Editing a minibinder against a Streptomyces fumarylacetoacetate hydrolase family protein

Target sequence: GPDTVIGPADDIAYDPGLSAKWDYEAEIALVIGRDARSIPEERALEHVFGYLVANDVSQRDLQRAHGGQWLKGKSIDATMPLGPWLTTADEINDPLGLRVQCEVNGVLLQNASSAQMAFSFAQIIAELSRGMTLRAGDVVLTGTPSGIGNAREPQIFLSDGDVVVTRVSGLGELRNKVASTRLT

Starting binder, the first template: GKVRPSLKNPDKVPERIAIMEEAVALFRERYGLSLPITVTPEAVETDLPFEHMGDFTKIAISVWNRHEAAN

Backbone model:
């Protein structure tokens, strides 16, 4: 819900009693500018108003339902940094040339081009518009590159006091501290 | 939270300021909240509680699209 989103410097709420496996997910978020319903891939980017940096912090042991589609679902409050501001689509000449990065405590853990994502922004919008109407103002997350902590050997998870920096070239950066709080 | 259209393209500056002014005025009319407008050389921006980001962004998009459609 709306309580899951936090600002570019706000603390990420962290409750080890709720989950032991808090993981980072650097993503580009799209803001829809024109309603989209069953639109072809070739016209999909016309529906993008702009872009934001997001970190879709996830609790791997609670499992979030996202089965290859990016829909709003139940989320834990105060866990998704978003911002730092909305960059309008006219400012981004090459949406395939955006470098997506995540650092935790100064260690670079995700570092990939938007061109390396499994699905292009256009593909994501076209697919989502077949199962629902995307509305102007909707925020669509585009997936996270390789390097999430759950997939590492050994695994890496966020802990109290960690500093998470999420960066996308041309869109700015988020800098958020993981801070213990009671979420239940 | 911030909504911060760029003013780096000087040809777009008057339009982007007008869009922000209209969006803030419509938001105030609909939701009863007065939002500040700050203009710097790089951007026109407003700062608002995150709970209102979605509603304000929808108004801003509507205003933006009308300005683009007007030639």
């Amino acid at each position: 819900g709306p309580d899951t989103v936090i600002g570019p410097a706000d603390d990420i709420a962290y409750d080890p009693g709720l989950s032991a496996k808090w993981d980072y997910e650097a993503e580009i978020a799209l803001v829809i500018g024109r309603d989209a319903r069953s639109i072809p891939e070739e016209r999909a980017l016309e529906h993008v108003f702009g872009y934001l940096v997001a970190n879709d912090v996830s609790q791997r042991d609670l499992q979030r339902a996202h089965g290859g589609q990016w829909l709003k679902g139940k989320s834990i409050d105060a866990t998704m940094p978003l911002g730092p501001w909305l960059t309008t689509a006219d400012e981004i000449n090459d949406p395939l040339g955006l470098r997506v990065q995540c650092e935790v405590n100064g260690v670079l853990l995700q570092n990939a081009s938007s061109a390396q994502m499994a699905f292009s922004f256009a593909q994501i919008i076209a697919e989502l518009s077949r199962g629902m109407t995307l509305r102007a103002g909707d925020v669509v997350l585009t997936g996270t590159p390789s390097g999430i902590g759950n997939a590492r050997e050994p695994q890496i998870f966020l802990s109290d006091g960690d500093v998470v920096v999420t960066r996308v070239s041309g869109l700015g950066e988020l800098r958020n501290k993981v801070a213990s709080t009671r979420l239940t | 939270g911030k909504v911060r259209p760029s003013l780096k393209n000087p040809d777009k500056v008057p339009e982007r300021i007008a869009i922000m002014e209209e969006a803030v005025a419509l938001f105030r009319e609909r939701y009863g909240l007065s939002l500040p407008i700050t203009v710097t050389p790089e951007a026109v921006e407003t700062d608002l509680p995150f709970e209102h980001m979605g509603d304000f962004t929808k108004i801003a998009i509507s205003v933006w699209n009308r300005h683009e459609a007007a030639n």

All structures and binding effects described here come from computation, not from measurement.

How does the binder mutant R4F+W64L compare with the template?

Prediction: It ranks far lower, and the template stays. In the template, binder R4 lies against target W85, and binder W64 covers target F49 and T88. The mutant cannot be placed reliably, so its contacts are unknown. Losing either the arginine's charge or the broad tryptophan ring could be responsible.

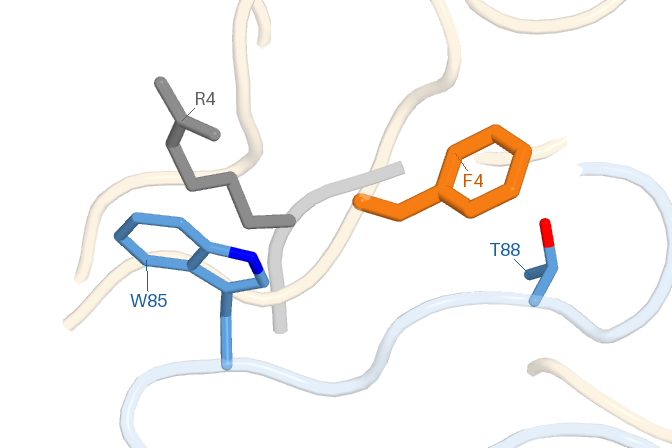
R4F near target W85 and T88, with the mutant laid onto the earlier pose, the old side chain gray, the new one orange and target residues blue. Only one of the repeated predictions is pictured each time, with dashes for its possible hydrogen bonds; the text counts only contacts that most of the models share.

What happens with R4E+S6D+N65Q?

Prediction: The combination is very damaging and is dropped. It alters binder R4, binder S6, which hydrogen-bonds to target E91, and binder N65, which hydrogen-bonds to the backbone of target G33. No dependable pose emerges. An aspartate beside E91 would plausibly be repelled, though the three effects cannot be separated.

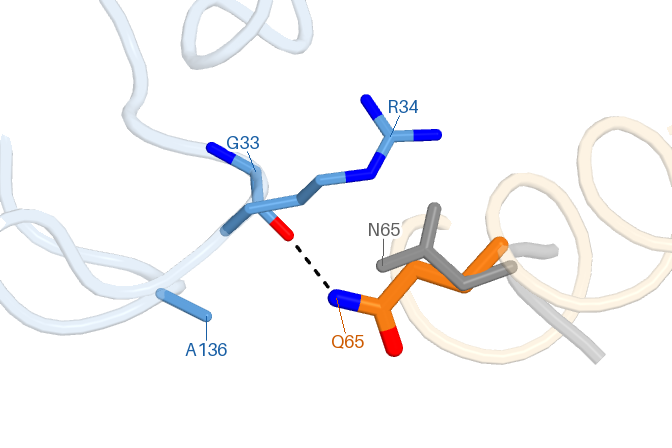
N65Q with target G33, R34 and A136.

How does K2R+I61L fare?

Prediction: This mutant underperforms badly in silico, leaving the template unchanged. Binder K2, in the first strand, only grazes target P84, W85 and L86, while I61, in the second helix, rests on target G33 and F49. Leucine matches isoleucine in size but branches differently, which could matter in a close fit. The mutant's placement is too uncertain to tell.

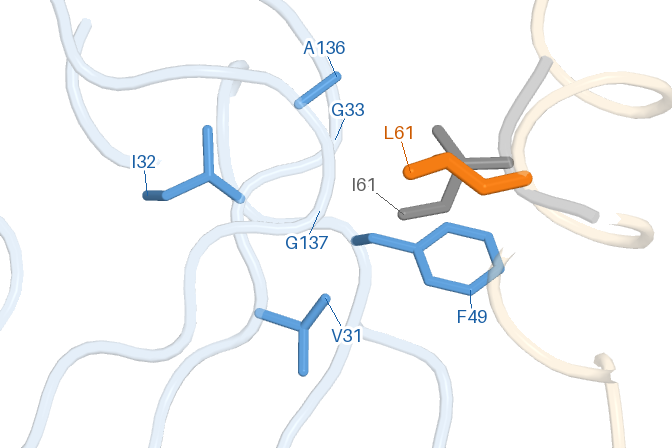
I61L among target V31, G33, F49 and A136.

What does K2R+P5L do?

Prediction: The pair is helpful and becomes the template. Binder R2 settles against target W85, an aromatic surface that suits arginine's flat, charged end. Binder L5 lightly brushes target F49 and T88, where proline made no lasting contact, and removing proline may also favor the strand. Either edit could supply the gain. Since R2 is acceptable here, I61L becomes the likelier culprit in the previous mutant.

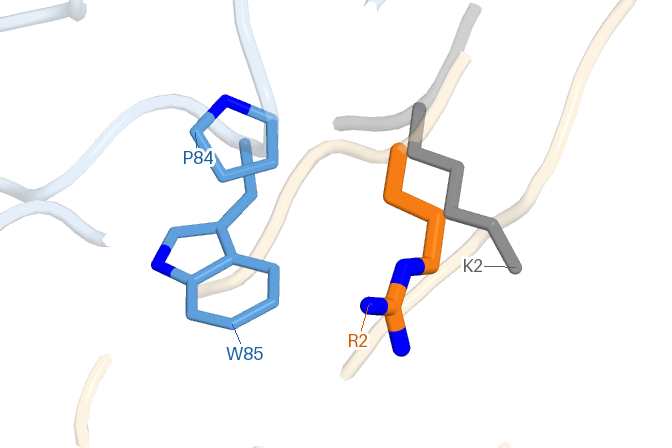
K2R beside target P84 and W85.

What is the effect of T57F?

Prediction: The edit is harmful and is not kept. Binder T57, in the second helix, just reaches target V31 and L86, whereas phenylalanine presses against target V31, L52 and V139. The added hydrophobic contact does not explain the loss, though the ring may be too bulky to fit without strain.

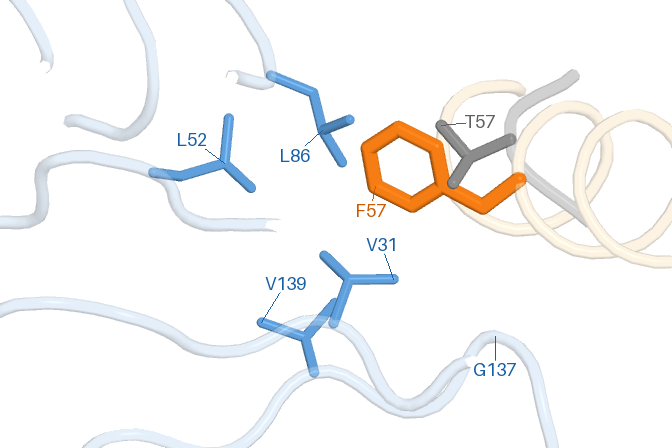
T57F with target V31, L52, L86 and V139.

Where does R16Y+K58R rank?

Prediction: It ranks far below the template, which stays. In the binder's first helix, R16 forms a salt bridge with target D90, and tyrosine offers only a hydrogen bond. Binder K58 skims target A136 and G137, while arginine bonds to the A136 backbone and lies against G137. The lost charge pair probably outweighs that added contact, but neither edit is tested alone.

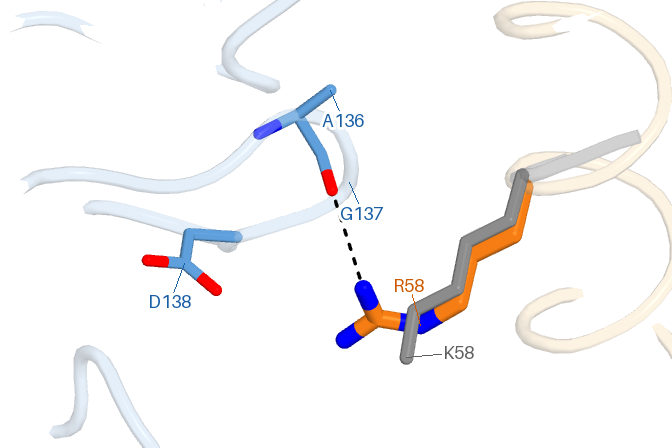
K58R near target A136, G137 and D138.

How does the binder respond to R2V+S6D+R16Y?

Prediction: These edits are severely damaging and are discarded. They replace the binder side chains that meet target W85, E91 and D90, respectively, and the resulting complex is too uncertain to read. Removing two positive charges and adding a negative one probably suits the acidic D90 and E91 patch poorly.

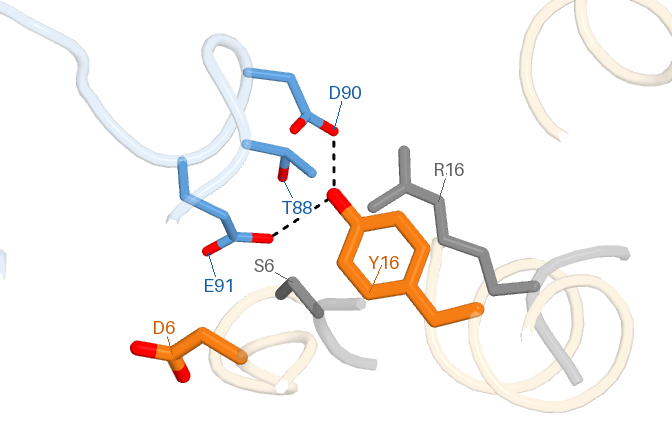
S6D and R16Y with target T88, D90 and E91.

What comes of F50M?

Prediction: The mutant outperforms the template in silico and replaces it. Binder F50, in the second helix, lies across target V5, I6 and G7, while methionine keeps only I6 and G7. The contacts alone do not account for the gain. A flexible hydrophobic chain may simply settle more easily against this target loop.

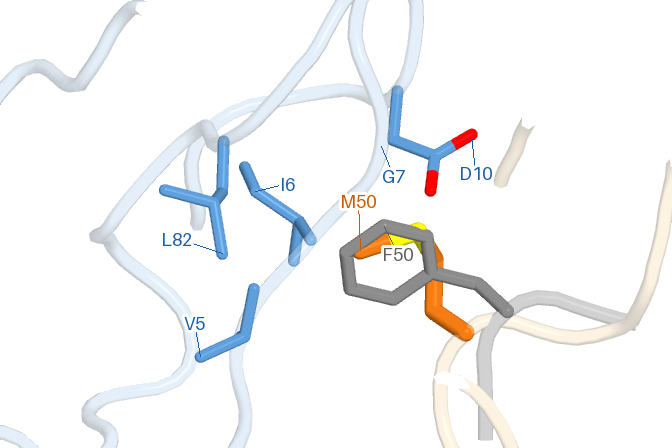
F50M beside target V5, I6 and G7.

How does R2L+S6A+I61T compare?

Prediction: It ranks much lower and is set aside. Like the arginine, binder L2 touches target W85 and makes a backbone-to-backbone hydrogen bond with target L86. Binder A6 still touches target E91 but cannot hydrogen-bond to it. Binder T61 stays on target G33 and F49, bringing a smaller, polar side chain to a hydrophobic spot. These last two changes are plausible costs, although the blame cannot be divided.

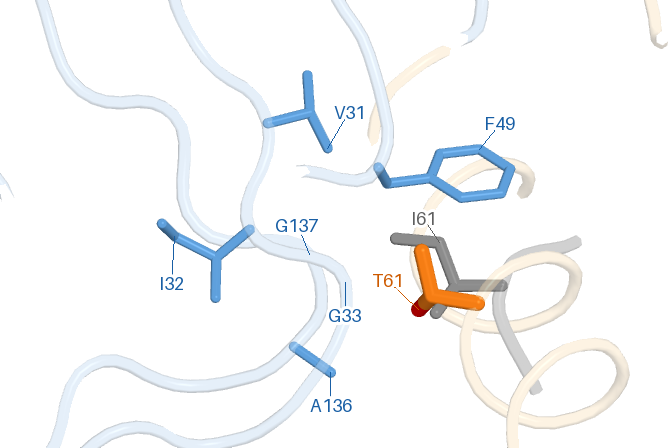
I61T among target V31, G33, F49 and A136.

What happens with R2M?

Prediction: The edit is harmless but brings no clear gain, so the template keeps R2. Methionine only grazes target P84 and W85, and the backbone hydrogen bond to target L86 is no longer seen. That this costs so little suggests arginine is not essential at binder position 2.

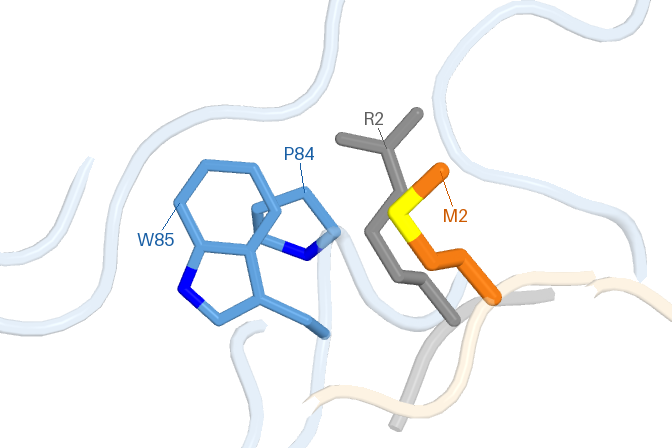
R2M beside target P84 and W85.

What does R4K+K8Y do?

Prediction: The mutant underperforms in silico and is not carried forward. Binder K4 keeps the positive charge but leaves target W85 and merely brushes target P84. In a binder loop, Y8 rests against target E91, which K8 hardly reached. Arginine's flat end may matter beyond its charge, though losing a lysine near the acidic E91 could also contribute.

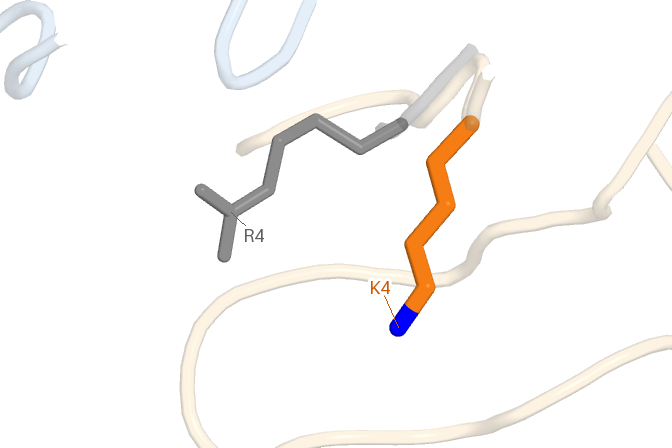
R4K with the old binder laid onto the new pose and no target residue close enough to be drawn.

How does L5M+M50F fare?

Prediction: The pair is tolerated, ranking about level with the template, which stays. Binder M5 makes fuller contact with target T88 than leucine does. The restored F50 spreads over target V5, I6, G7, P8 and L82, and binder T57 now rests on target L86. More contact brings no advantage here. Given the earlier preference for M50, the two edits may offset each other.

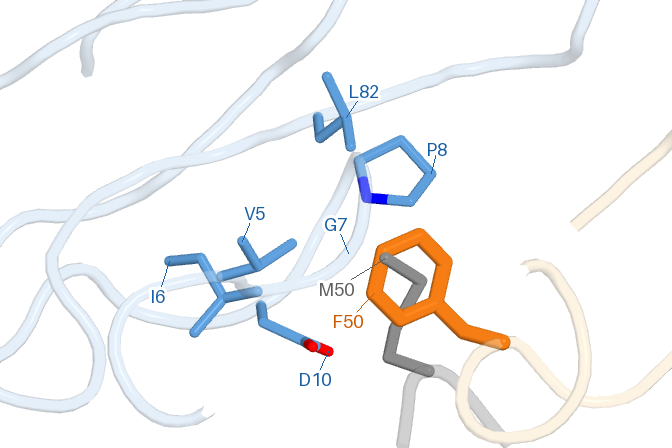
M50F with target V5, I6, G7, P8 and L82.

Where does R4T+W64Y+N65Y rank?

Prediction: It ranks far lower and is dropped. The template uses these binder positions to meet target W85, to cover target F49 and T88, and to bond to the target G33 backbone. The mutant finds no trustworthy placement. Tyrosine keeps position 64 aromatic, but that is not enough to preserve this combination, and no single edit can be blamed.

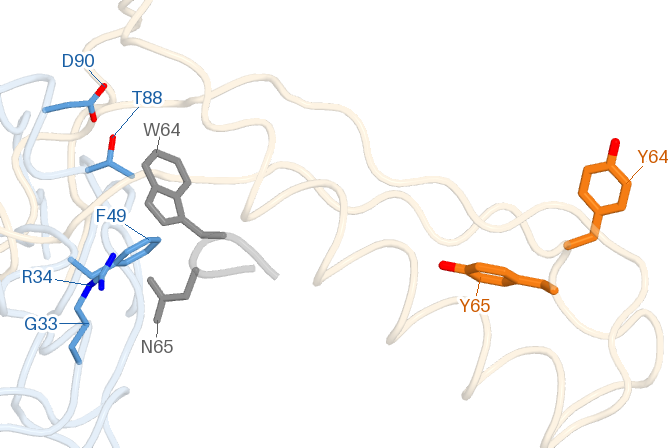
W64Y and N65Y near target G33, F49 and T88, with the mutant laid onto the earlier pose.

What is the effect of I61V?

Prediction: This edit is harmful, so the template retains isoleucine. Valine touches the same target residues, G33 and F49, but is one carbon shorter and probably fills the space less completely. A need for isoleucine's size and shape would also fit the poor showing of the mutants carrying leucine or threonine here.

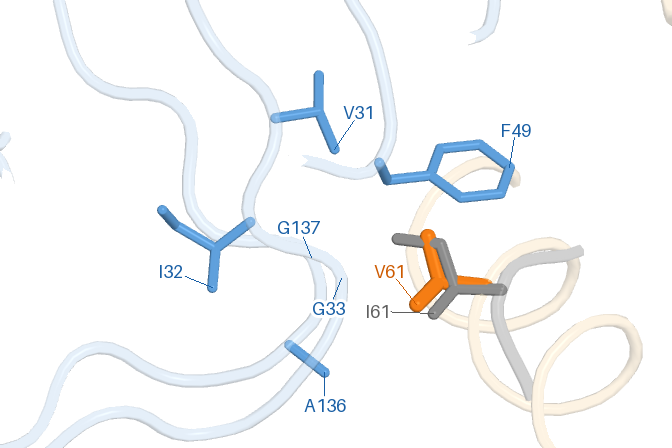
I61V among target V31, G33, F49 and A136.

What comes of R4Q+S6E?

Prediction: The mutant underperforms heavily in silico and is discarded. Binder R4, on target W85, and binder S6, bonded to target E91, are both replaced, and the binder's position becomes unreliable. As with aspartate, a glutamate at position 6 would probably repel E91, while the loss of R4 may add to the damage.

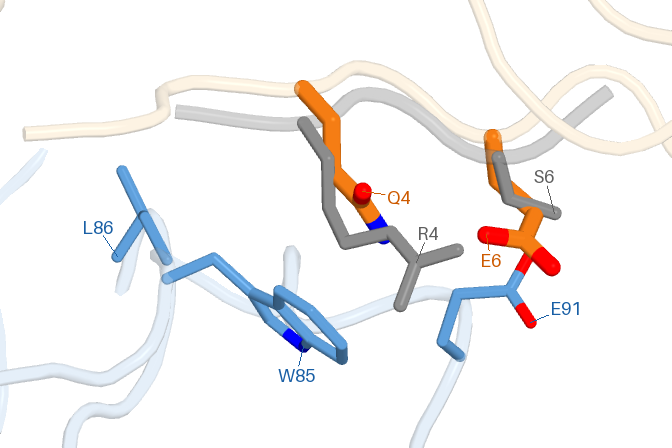
R4Q and S6E with target W85, L86 and E91.

How does S6A compare?

Prediction: It is damaging, and S6 stays in the template. Alanine still touches target E91 but lacks the hydroxyl that hydrogen-bonds to it. Binder K8 gains contact with E91, without making up the difference. Because this edit stands alone, it is good evidence that the serine's hydrogen bond contributes.

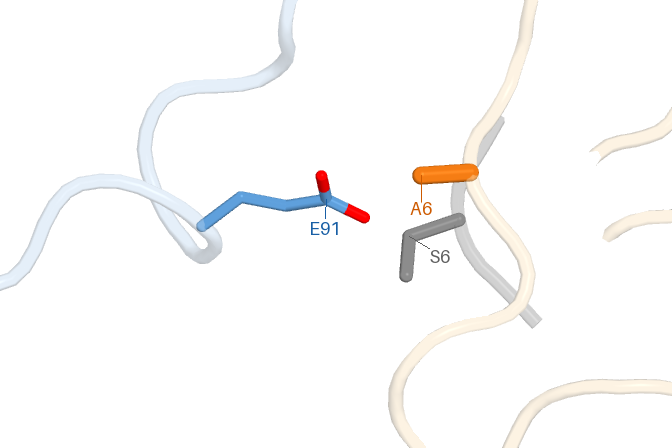
S6A beside target E91.

What happens with H52F+T57V+A60V?

Prediction: The combination is advantageous and becomes the template. All three edits lie in the binder's second helix. V60 reaches target F49, where alanine made no lasting contact. V57 grazes target V31 and L86 just as threonine does, and position 52 has no stable target contact before or after. Binder K58 also settles against target G137. Extra hydrophobic cover on F49 is an appealing explanation, but no mutant isolates it.

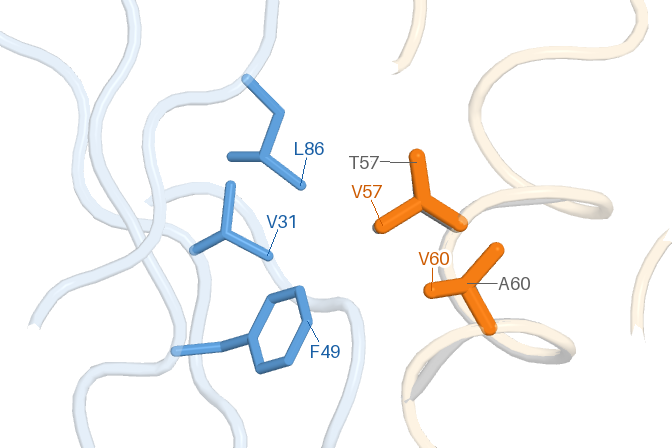
T57V and A60V with target V31, F49 and L86.

This last template is the best design overall. It carries K2R+P5L+F50M+H52F+T57V+A60V, ranks far above the starting binder and has a confidently predicted interface.

Final binder: GRVRLSLKNPDKVPERIAIMEEAVALFRERYGLSLPITVTPEAVETDLPMEFMGDFVKIVISVWNRHEAAN

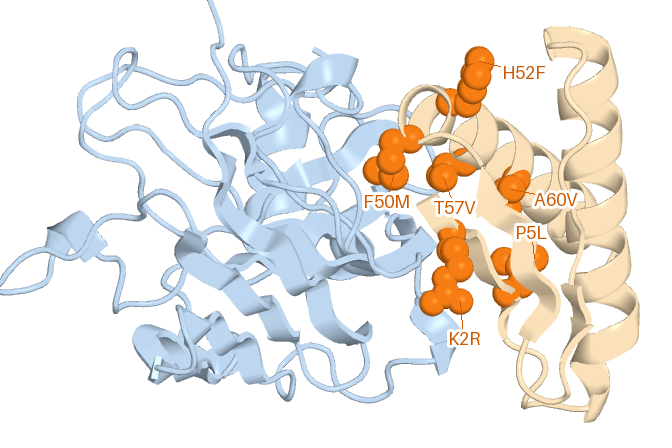
The whole final complex, with the target pale blue, the binder pale orange and side chains that differ from the start as orange spheres.

The predictions favor a binder that covers the target's hydrophobic surface around F49 with closely fitted side chains. In the second helix, isoleucine at 61 meets target G33, F49 and A136, and even valine is a poorer substitute. Valine at 60 and tryptophan at 64 complete the cover, while asparagine at 65 bonds to the target G33 backbone, although those three are only ever edited in combinations. Flexible methionine is favored at binder position 50, against target I6 and G7. Lysine at 58 rests on target G137, and a small side chain such as valine appears to suit position 57.

At the target's acidic D90 and E91, the predictions favor positive charge and a hydrogen-bond donor: arginine at binder position 16 and serine at 6. Target W85 is met by binder arginines 2 and 4. Position 2 also accepts methionine, whereas every mutant that replaces R4 ranks lower, always with other edits present.

The changes to avoid, on these predictions, are acidic side chains at binder position 6, loss of its hydroxyl, loss of the charge at 16, a smaller residue at 61 and a bulky ring at 57. Added contact alone is an unreliable guide on this target, where shape and charge appear to matter more.